Client: The target is a peptidase M41 domain-containing protein from Actinomycetes: MTDRIRACAEHEAGHAVVARALGYHVHTIHVGQDGSGYTAWDYSRAPHDHRAAITAAGDVAARTLGTTPYLDLACDDLARFEADHGLEALWSANRLAERLLTLHKTAVFRLASRLTEHRTLTFP

The starting design is a 67-residue minibinder: MSVEERLEAFLKENGISEETRENVLEFFRRLAEKSSDVSFEPMDAPRSVAAALKVNGEIFVIFLLRK

The two are predicted to dock like this:
Amino acid sequence: MTDRIRACAEHEAGHAVVARALGYHVHTIHVGQDGSGYTAWDYSRAPHDHRAAITAAGDVAARTLGTTPYLDLACDDLARFEADHGLEALWSANRLAERLLTLHKTAVFRLASRLTEHRTLTFP
Amino acid sequence: MSVEERLEAFLKENGISEETRENVLEFFRRLAEKSSDVSFEPMDAPRSVAAALKVNGEIFVIFLLRK
């Protein structure tokens, strides 16, 4: 039961940490009891390659840091990635996300733990 | 119908839990207080209920919610 919440929290923390590392403000992160989630950051301010890396980051966290995979969100992130950026951008996006997640590993797990406990984090 | 009412109806129609609906609607209200011309657009997602919130026609956030 709690594995869904933690998997979603780890997935969303991946997005949030890469977004912050690239210099974008993260406004809210939410994880619901049903395993729903989102990370609200300034999508429209980011160039294509940053959007791609941030979109890829949830799934890359599982492969790079050993966070819990959340396959439904990963599949939908990949579908949006393909629609917005094309699959040819995936390798570069994965590489950038991997570097930033590795550099900020502690932040990912710390944020995921807070999300699992609190479900919603809002940053002024 | 207001944008908020349409968003609530969309979330409810798609079976999104009350907790998650309340969170998404609270986020919408805060965004609408700070910005003019806030709207939402449903998005295709094979395994999720998905939508974008837009400010002045540009995507501000995309949320993916459990089916």

Where do they meet?

Consultant: The binder's second helix and third strand lie against the target's sheet, around His30, Tyr38 and Ala40, while a binder loop reaches target Asp76. All structures and binding outcomes here are computed, not measured.

Client: Would you label Ala45→Lys, Arg47→Met and Phe60→Met together beneficial, detrimental or neutral?

Consultant: Strongly detrimental to predicted binding. Originally, Ala45 touches target Asp76, Arg47 forms a salt bridge with target Asp72, and Phe60 meets target His27. Methionine cannot keep that bridge, but the variant's placement is too uncertain to assign blame.

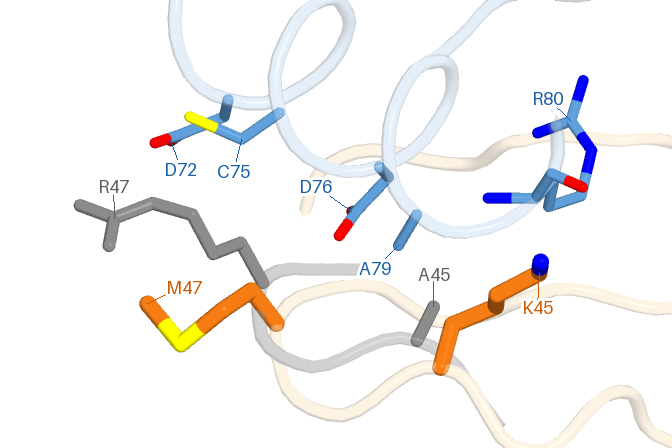
Arg47→Met and Ala45→Lys are overlaid on the earlier pose near target Asp72 and Asp76, with old side chains gray, new ones orange and target residues blue. These views use one predicted model apiece and draw its polar contacts as dashes; the text counts only contacts that most of the models share.

Client: Do Asn23→Ile, Glu58→Thr and Phe60→Leu reduce the binder's hold?

Consultant: Yes, the predicted hold is greatly reduced. Asn23, on the helix, hydrogen-bonds to target His30, Tyr38 and Thr120, which isoleucine's side chain cannot do. Glu58 only grazes target Ser44. The new contacts are unresolved.

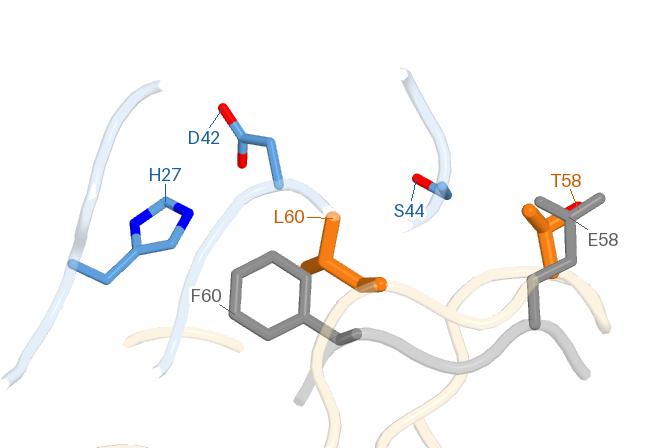
Phe60→Leu and Glu58→Thr appear near target His27, Asp42 and Ser44.

Client: Characterise the outcome of Ile59→Phe, Val61→Ala and Leu64→His.

Consultant: Impaired predicted binding. These strand residues originally rest against target Tyr43, Ala40 and Asp76, respectively. Changing their shapes may spoil the fit, though no reliable arrangement emerges.

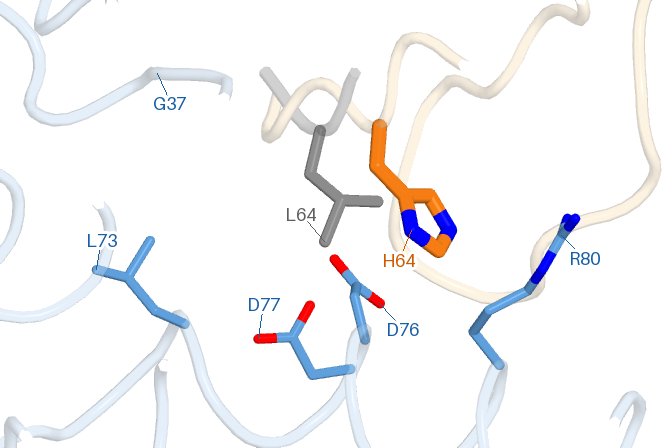
Leu64→His appears near target Asp76, Asp77 and Arg80.

Client: Would Asn23→Tyr, Ile59→Tyr and Phe60→His bind better or worse than the running best?

Consultant: Much worse, by prediction. Tyrosine may be too bulky for Asn23's niche beside target His30, but the strand changes too, and the binder's position is uncertain.

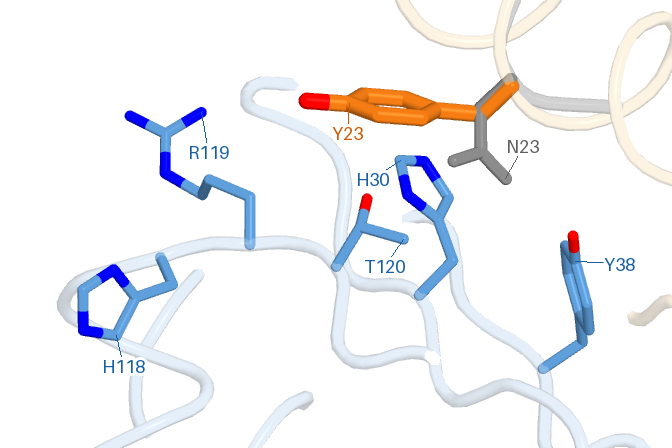
Asn23→Tyr is overlaid on the earlier pose near target His30, Tyr38 and Thr120.

Client: Does the design with Arg47→Met, Leu64→Val and Arg66→Phe bind less or more avidly?

Consultant: Less avidly, as modelled. Replacing Arg66 removes a positive charge near target Arg4, but replacing Arg47 sacrifices its salt bridge. Without a dependable structure, the balance is unclear.

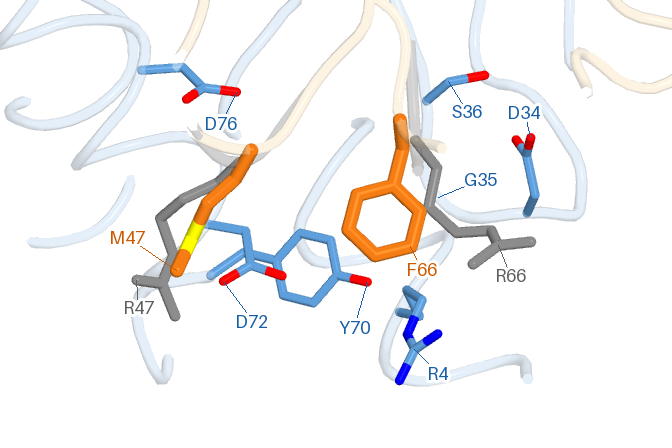
Arg66→Phe and Arg47→Met appear near target Arg4, Ser36 and Asp72.

Client: Which label suits Arg47→Tyr, Ser48→Asp and Phe63→Leu?

Consultant: Strongly beneficial in the prediction, and this becomes the running best. The binder shifts, and its loop leaves target Asp72 and Asp76. Tyr47 nestles among target Ala56, Asp59, Leu78 and Leu90 and hydrogen-bonds to target Asn94, a setting that plausibly suits a ring with a polar tip. Asp48, a good acceptor, hydrogen-bonds to target His11 and His15. Leu63 keeps the contact with target Tyr38 and adds Ala40. No single mutation can take the credit.

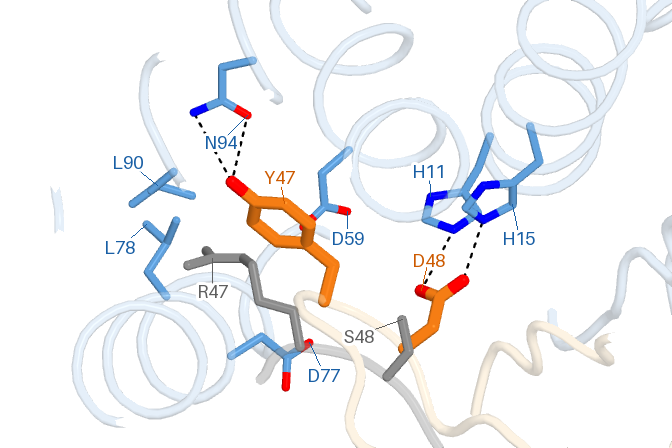
Arg47→Tyr and Ser48→Asp appear near target His11, His15 and Asn94, with the old binder overlaid on the new pose.

Client: With those carried forward, do Tyr47→Phe, Glu58→Asp and Phe60→Met loosen the hold?

Consultant: Yes, the expected hold is far weaker. Phenylalanine lacks the hydroxyl for target Asn94, and shortening Glu58 may strain the salt bridge it now makes with target Arg45. Both are inferences, since the variant cannot be placed reliably.

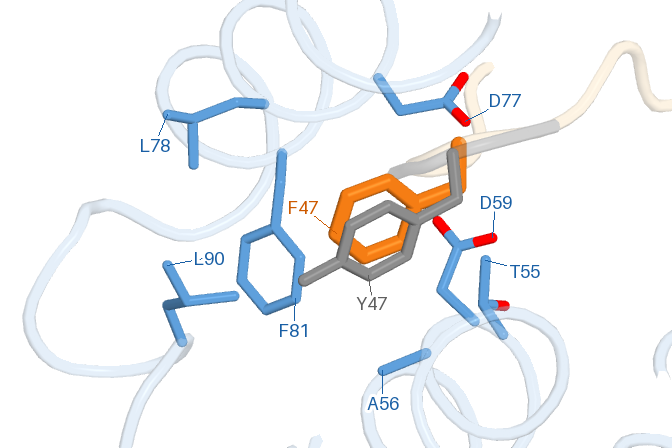
Tyr47→Phe appears near target Ala56, Leu78 and Leu90.

Client: How would you characterise Asn23→Lys, Phe27→His and Asp48→Asn?

Consultant: Severely impaired predicted binding. Phe27 covers target His27, Thr28 and Ala40, where histidine would be more polar. Lysine may disrupt Asn23's hydrogen bonds, and Asn48 drops the charge facing target His11 and His15. The resulting contacts are uncertain.

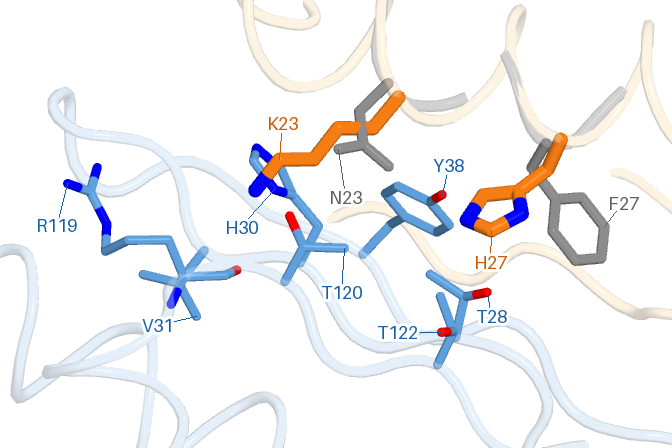
Asn23→Lys and Phe27→His are overlaid on the earlier pose near target Thr28, His30 and Tyr38.

Client: Is binding better or worse with Glu19→Arg, Val24→Met and Arg66→Val?

Consultant: Predicted to be far worse, with no clear docking arrangement. Reversing Glu19's charge could turn its salt bridge with target Arg119 into repulsion. Val24 touches target Tyr38, and Arg66 now lies along target Cys8 and His11, which valine may not reach.

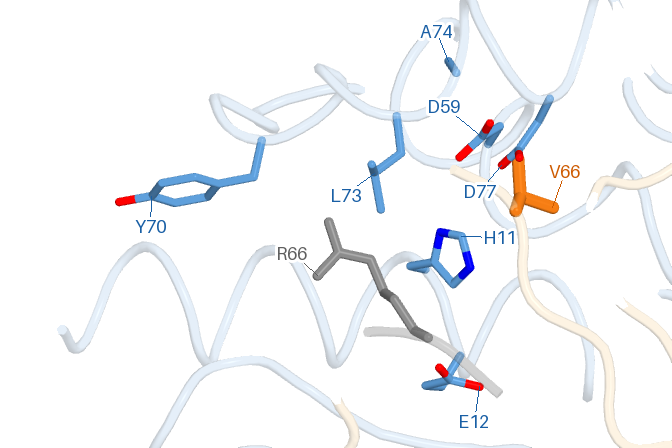
Arg66→Val is overlaid on the earlier pose near target His11 and Glu12.

Client: Do Ala45→Asn, Leu63→Tyr and Leu65→Phe make binding less or more avid?

Consultant: Far less avid, as computed. The binder shifts: both leucines touched target Tyr38, whereas Tyr63 takes Leu64's place among target His15, Trp41, Ile54 and Thr55, and Phe65 moves to target Cys8 and His11. Asn45 makes only glancing contact. The larger rings may push the strand out of register.

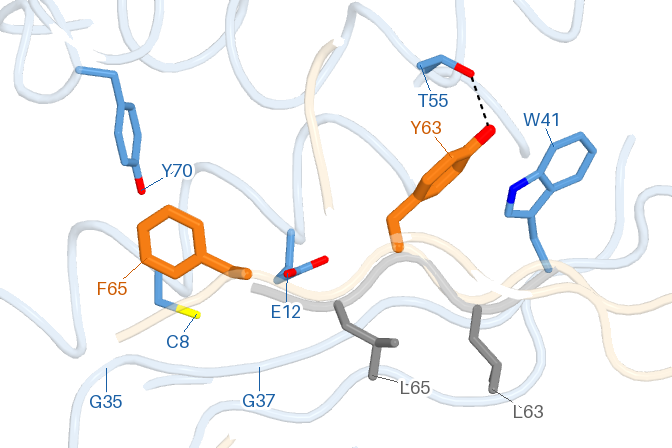
Leu63→Tyr and Leu65→Phe appear near target Cys8, Trp41 and Thr55, with the old binder overlaid on the new pose.

Client: Are Thr20→Asn, Asp48→Ser and Leu64→Tyr beneficial, detrimental or neutral?

Consultant: Highly detrimental, the prediction says. Thr20's hydrogen bond to target Ser36 and Asp48's to the target histidines are at risk, and tyrosine may overfill Leu64's pocket. No trustworthy structure separates these possibilities.

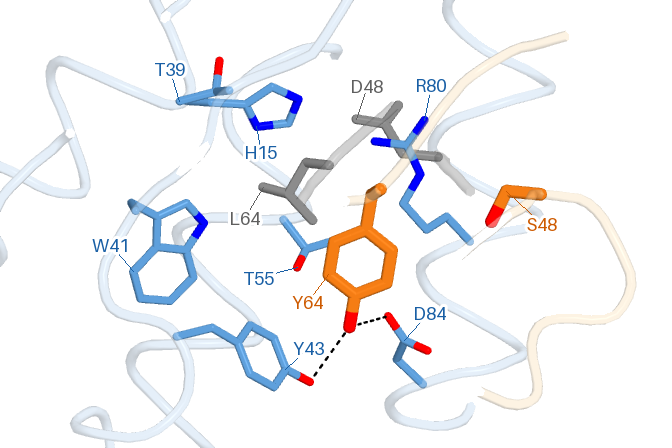
Leu64→Tyr and Asp48→Ser appear near target His15, Trp41 and Thr55.

Client: Is the hold reduced by Glu19→Gln, Val61→Trp and Ile62→Leu?

Consultant: Yes, the modelled hold drops sharply. Val61 fits against target His27 and Ala40, and Ile62 against target Trp41, Tyr43 and Arg51. Both are beta-branched, which favors strands, and their replacements are not. Gln19 also forfeits a salt bridge. The new geometry remains unsettled.

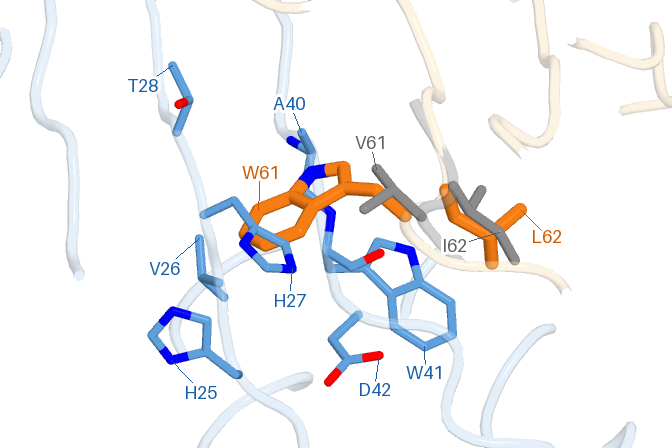
Val61→Trp and Ile62→Leu are overlaid on the earlier pose near target His27, Ala40 and Trp41.

Client: Describe the outcome of Tyr47→Gln, Asp48→Asn and Arg66→Val.

Consultant: Greatly impaired binding is predicted. The loop loses both its ring against target Leu78 and Leu90 and its charge beside the target histidines. That may unseat it, though the variant's contacts cannot be established.

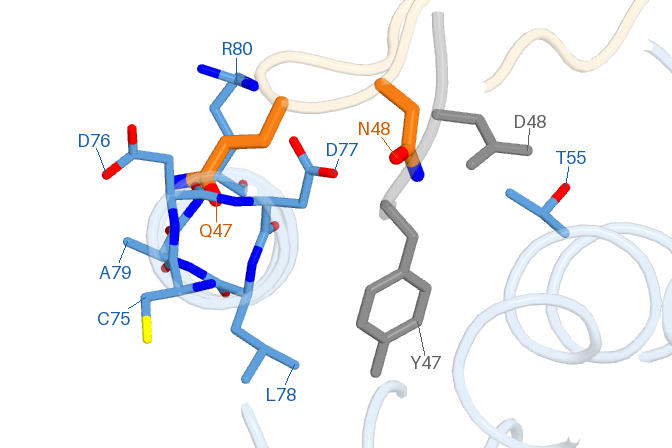
Tyr47→Gln and Asp48→Asn are overlaid on the earlier pose near target Thr55, Asp77 and Leu78.

Client: Would Ser17→Thr, Glu19→Thr and Leu64→Asn do better or worse?

Consultant: Far worse in predicted binding, and the placement is doubtful. Ser17 hydrogen-bonds to target Asp34 and Ser36, which threonine might preserve. However, Thr19 has no charge for target Arg119, and polar Asn64 seems ill suited to target Trp41 and Ile54.

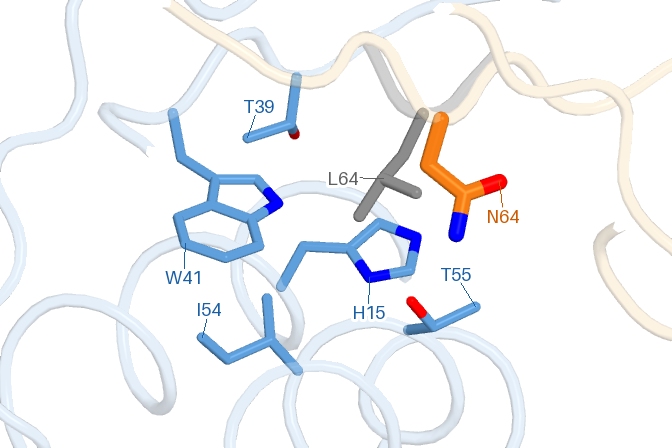
Leu64→Asn is overlaid on the earlier pose near target His15, Trp41 and Ile54.

Client: With Phe27→Gly, Ile62→Val and Arg66→His, does it bind less or more avidly?

Consultant: Less avidly, by prediction. Gly27 gives up the ring's contacts with the target sheet, and the shorter Val62 misses target Arg51. His66 stays against target Cys8 and His11 but loses the hydrogen bond to target Gly35. Thinner packing probably contributes.

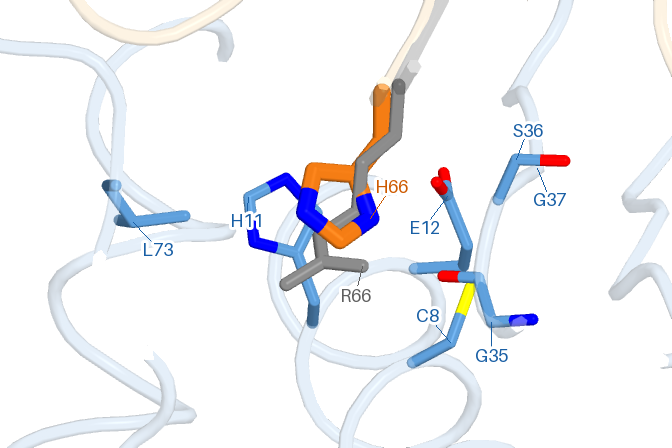
Arg66→His appears near target Cys8, His11 and Gly35.

Client: Choose a label for Asn23→Ser, Phe60→Glu and Arg66→Ser.

Consultant: Beneficial to predicted binding, so all three enter the running best. Ser66 trades arginine's contacts with target Cys8, His11 and Gly35 for hydrogen bonds to target Glu12 and the Gly37 backbone. Ser23 still hydrogen-bonds to target Tyr38, though no longer to His30 or Thr120. Glu60 keeps its backbone pairing with target Tyr43, but leaves target His27 and sits near the like-charged Asp42. Ser66's new bonds might outweigh these costs, but its effect is not isolated.

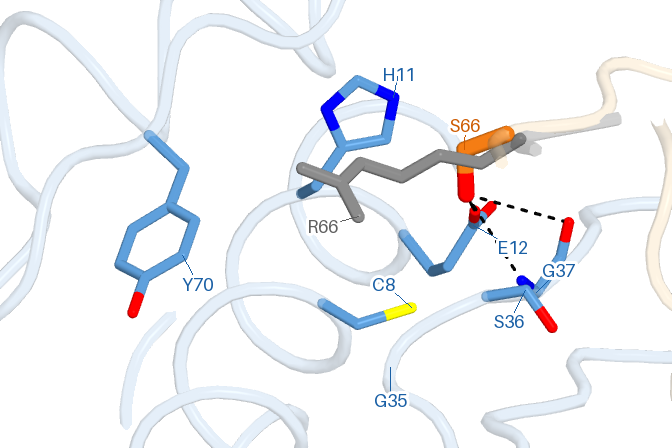
Arg66→Ser appears near target His11, Glu12 and Gly37.

Client: From there, do Glu19→Lys, Val61→Asn and Leu63→Lys weaken the hold?

Consultant: Yes, the computed hold is much reduced. Glu19 rests against target His30 and Gly32, while Val61 and Leu63 cover target Ala40. Burying polar replacements on that strand is probably costly, although no convincing complex emerges.

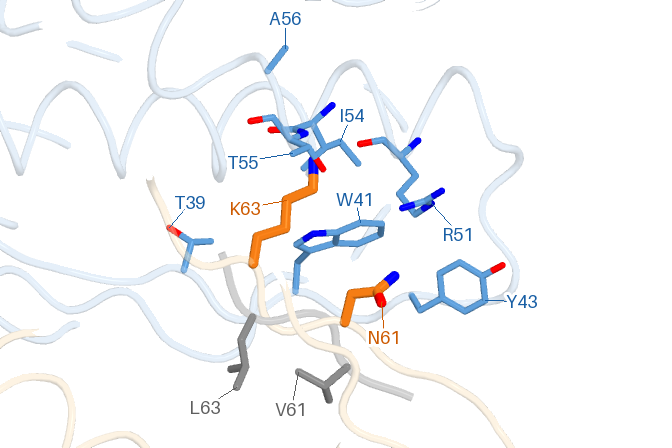
Leu63→Lys and Val61→Asn are overlaid on the earlier pose near target Thr39, Trp41 and Tyr43.

Client: What is the outcome of Val24→Leu, Asp44→Gln and Glu60→Gly?

Consultant: Impaired binding, as modelled. Leu24 still touches target Tyr38, position 44 moves from target His85 to Arg80, and Gly60 keeps its backbone bond. Removing like charges near target Asp84 and Asp42 is not enough. Glycine may loosen the strand, and Phe27 and Leu63 also lose some packing.

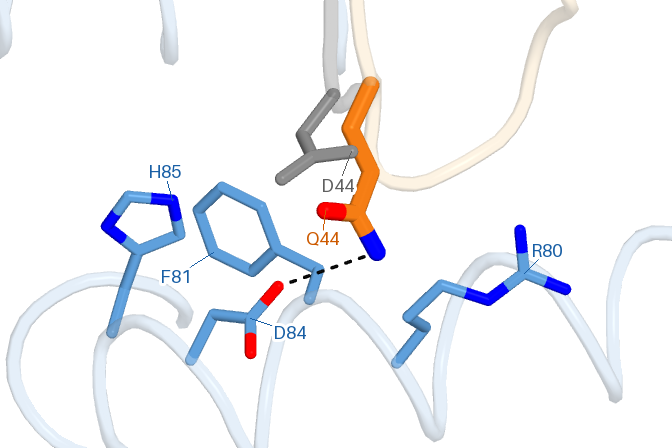
Asp44→Gln appears near target Arg80, Asp84 and His85.

Client: Would Ser17→Arg, Tyr47→Glu and Ile62→Ser bind better or worse than the running best?

Consultant: Far worse, the prediction indicates. Glu47 loses the ring's hydrophobic contacts and the bond to target Asn94, and places a negative charge against target Asp59, probably unfavorably. Arg17 loses serine's hydrogen bonds, while Ser62 adds one to target Trp41 but no longer reaches target Arg51.

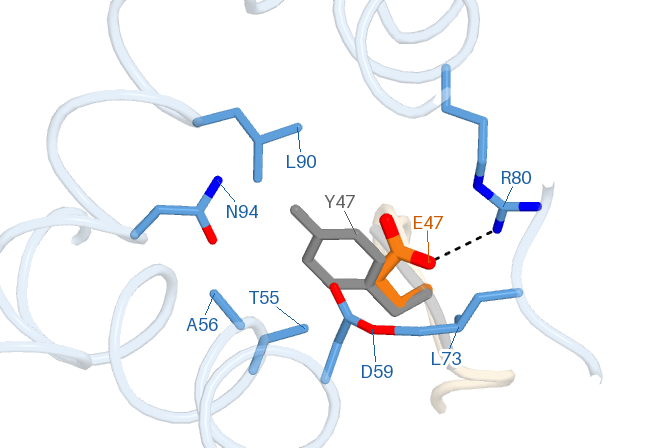
Tyr47→Glu appears near target Asp59, Leu90 and Asn94.

Client: Which design is best overall?

Consultant: The one combining Arg47→Tyr, Ser48→Asp and Phe63→Leu with Asn23→Ser, Phe60→Glu and Arg66→Ser. Its interface is confidently modelled, and it is predicted to bind far better than the start: MSVEERLEAFLKENGISEETRESVLEFFRRLAEKSSDVSFEPMDAPYDVAAALKVNGEIEVILLLSK

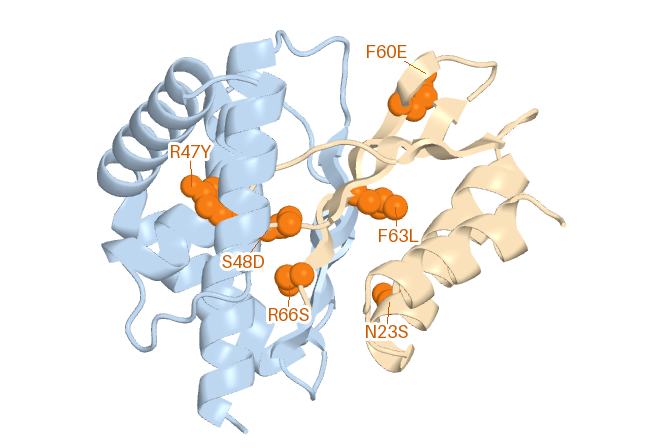
The final complex shows the target in pale blue and the binder in pale orange, with side chains that differ from the start as orange spheres.

Client: What does this target want from a binder?

Consultant: The predictions favor a strand whose backbone, at binder positions 60, 62, 64 and 66, pairs with target Tyr43, Trp41, Thr39 and Gly37. They favor medium-sized aliphatic side chains at binder positions 61 to 65, with Leu64 in the pocket by target Trp41, and a small hydrogen-bonding serine at 66. In the loop, they favor Tyr47 reaching target Asn94 and Asp48 facing target His11 and His15. Around the helix, Phe27 covers the target sheet while Ser17, Glu19, Thr20 and Ser23 supply hydrogen bonds.

Because the mutations come in groups, each preference is an inference. On that basis, the predictions argue against large rings or polar groups in the strand's middle, replacing Tyr47 or Phe27, neutralising Asp48, and a positive charge at binder position 19.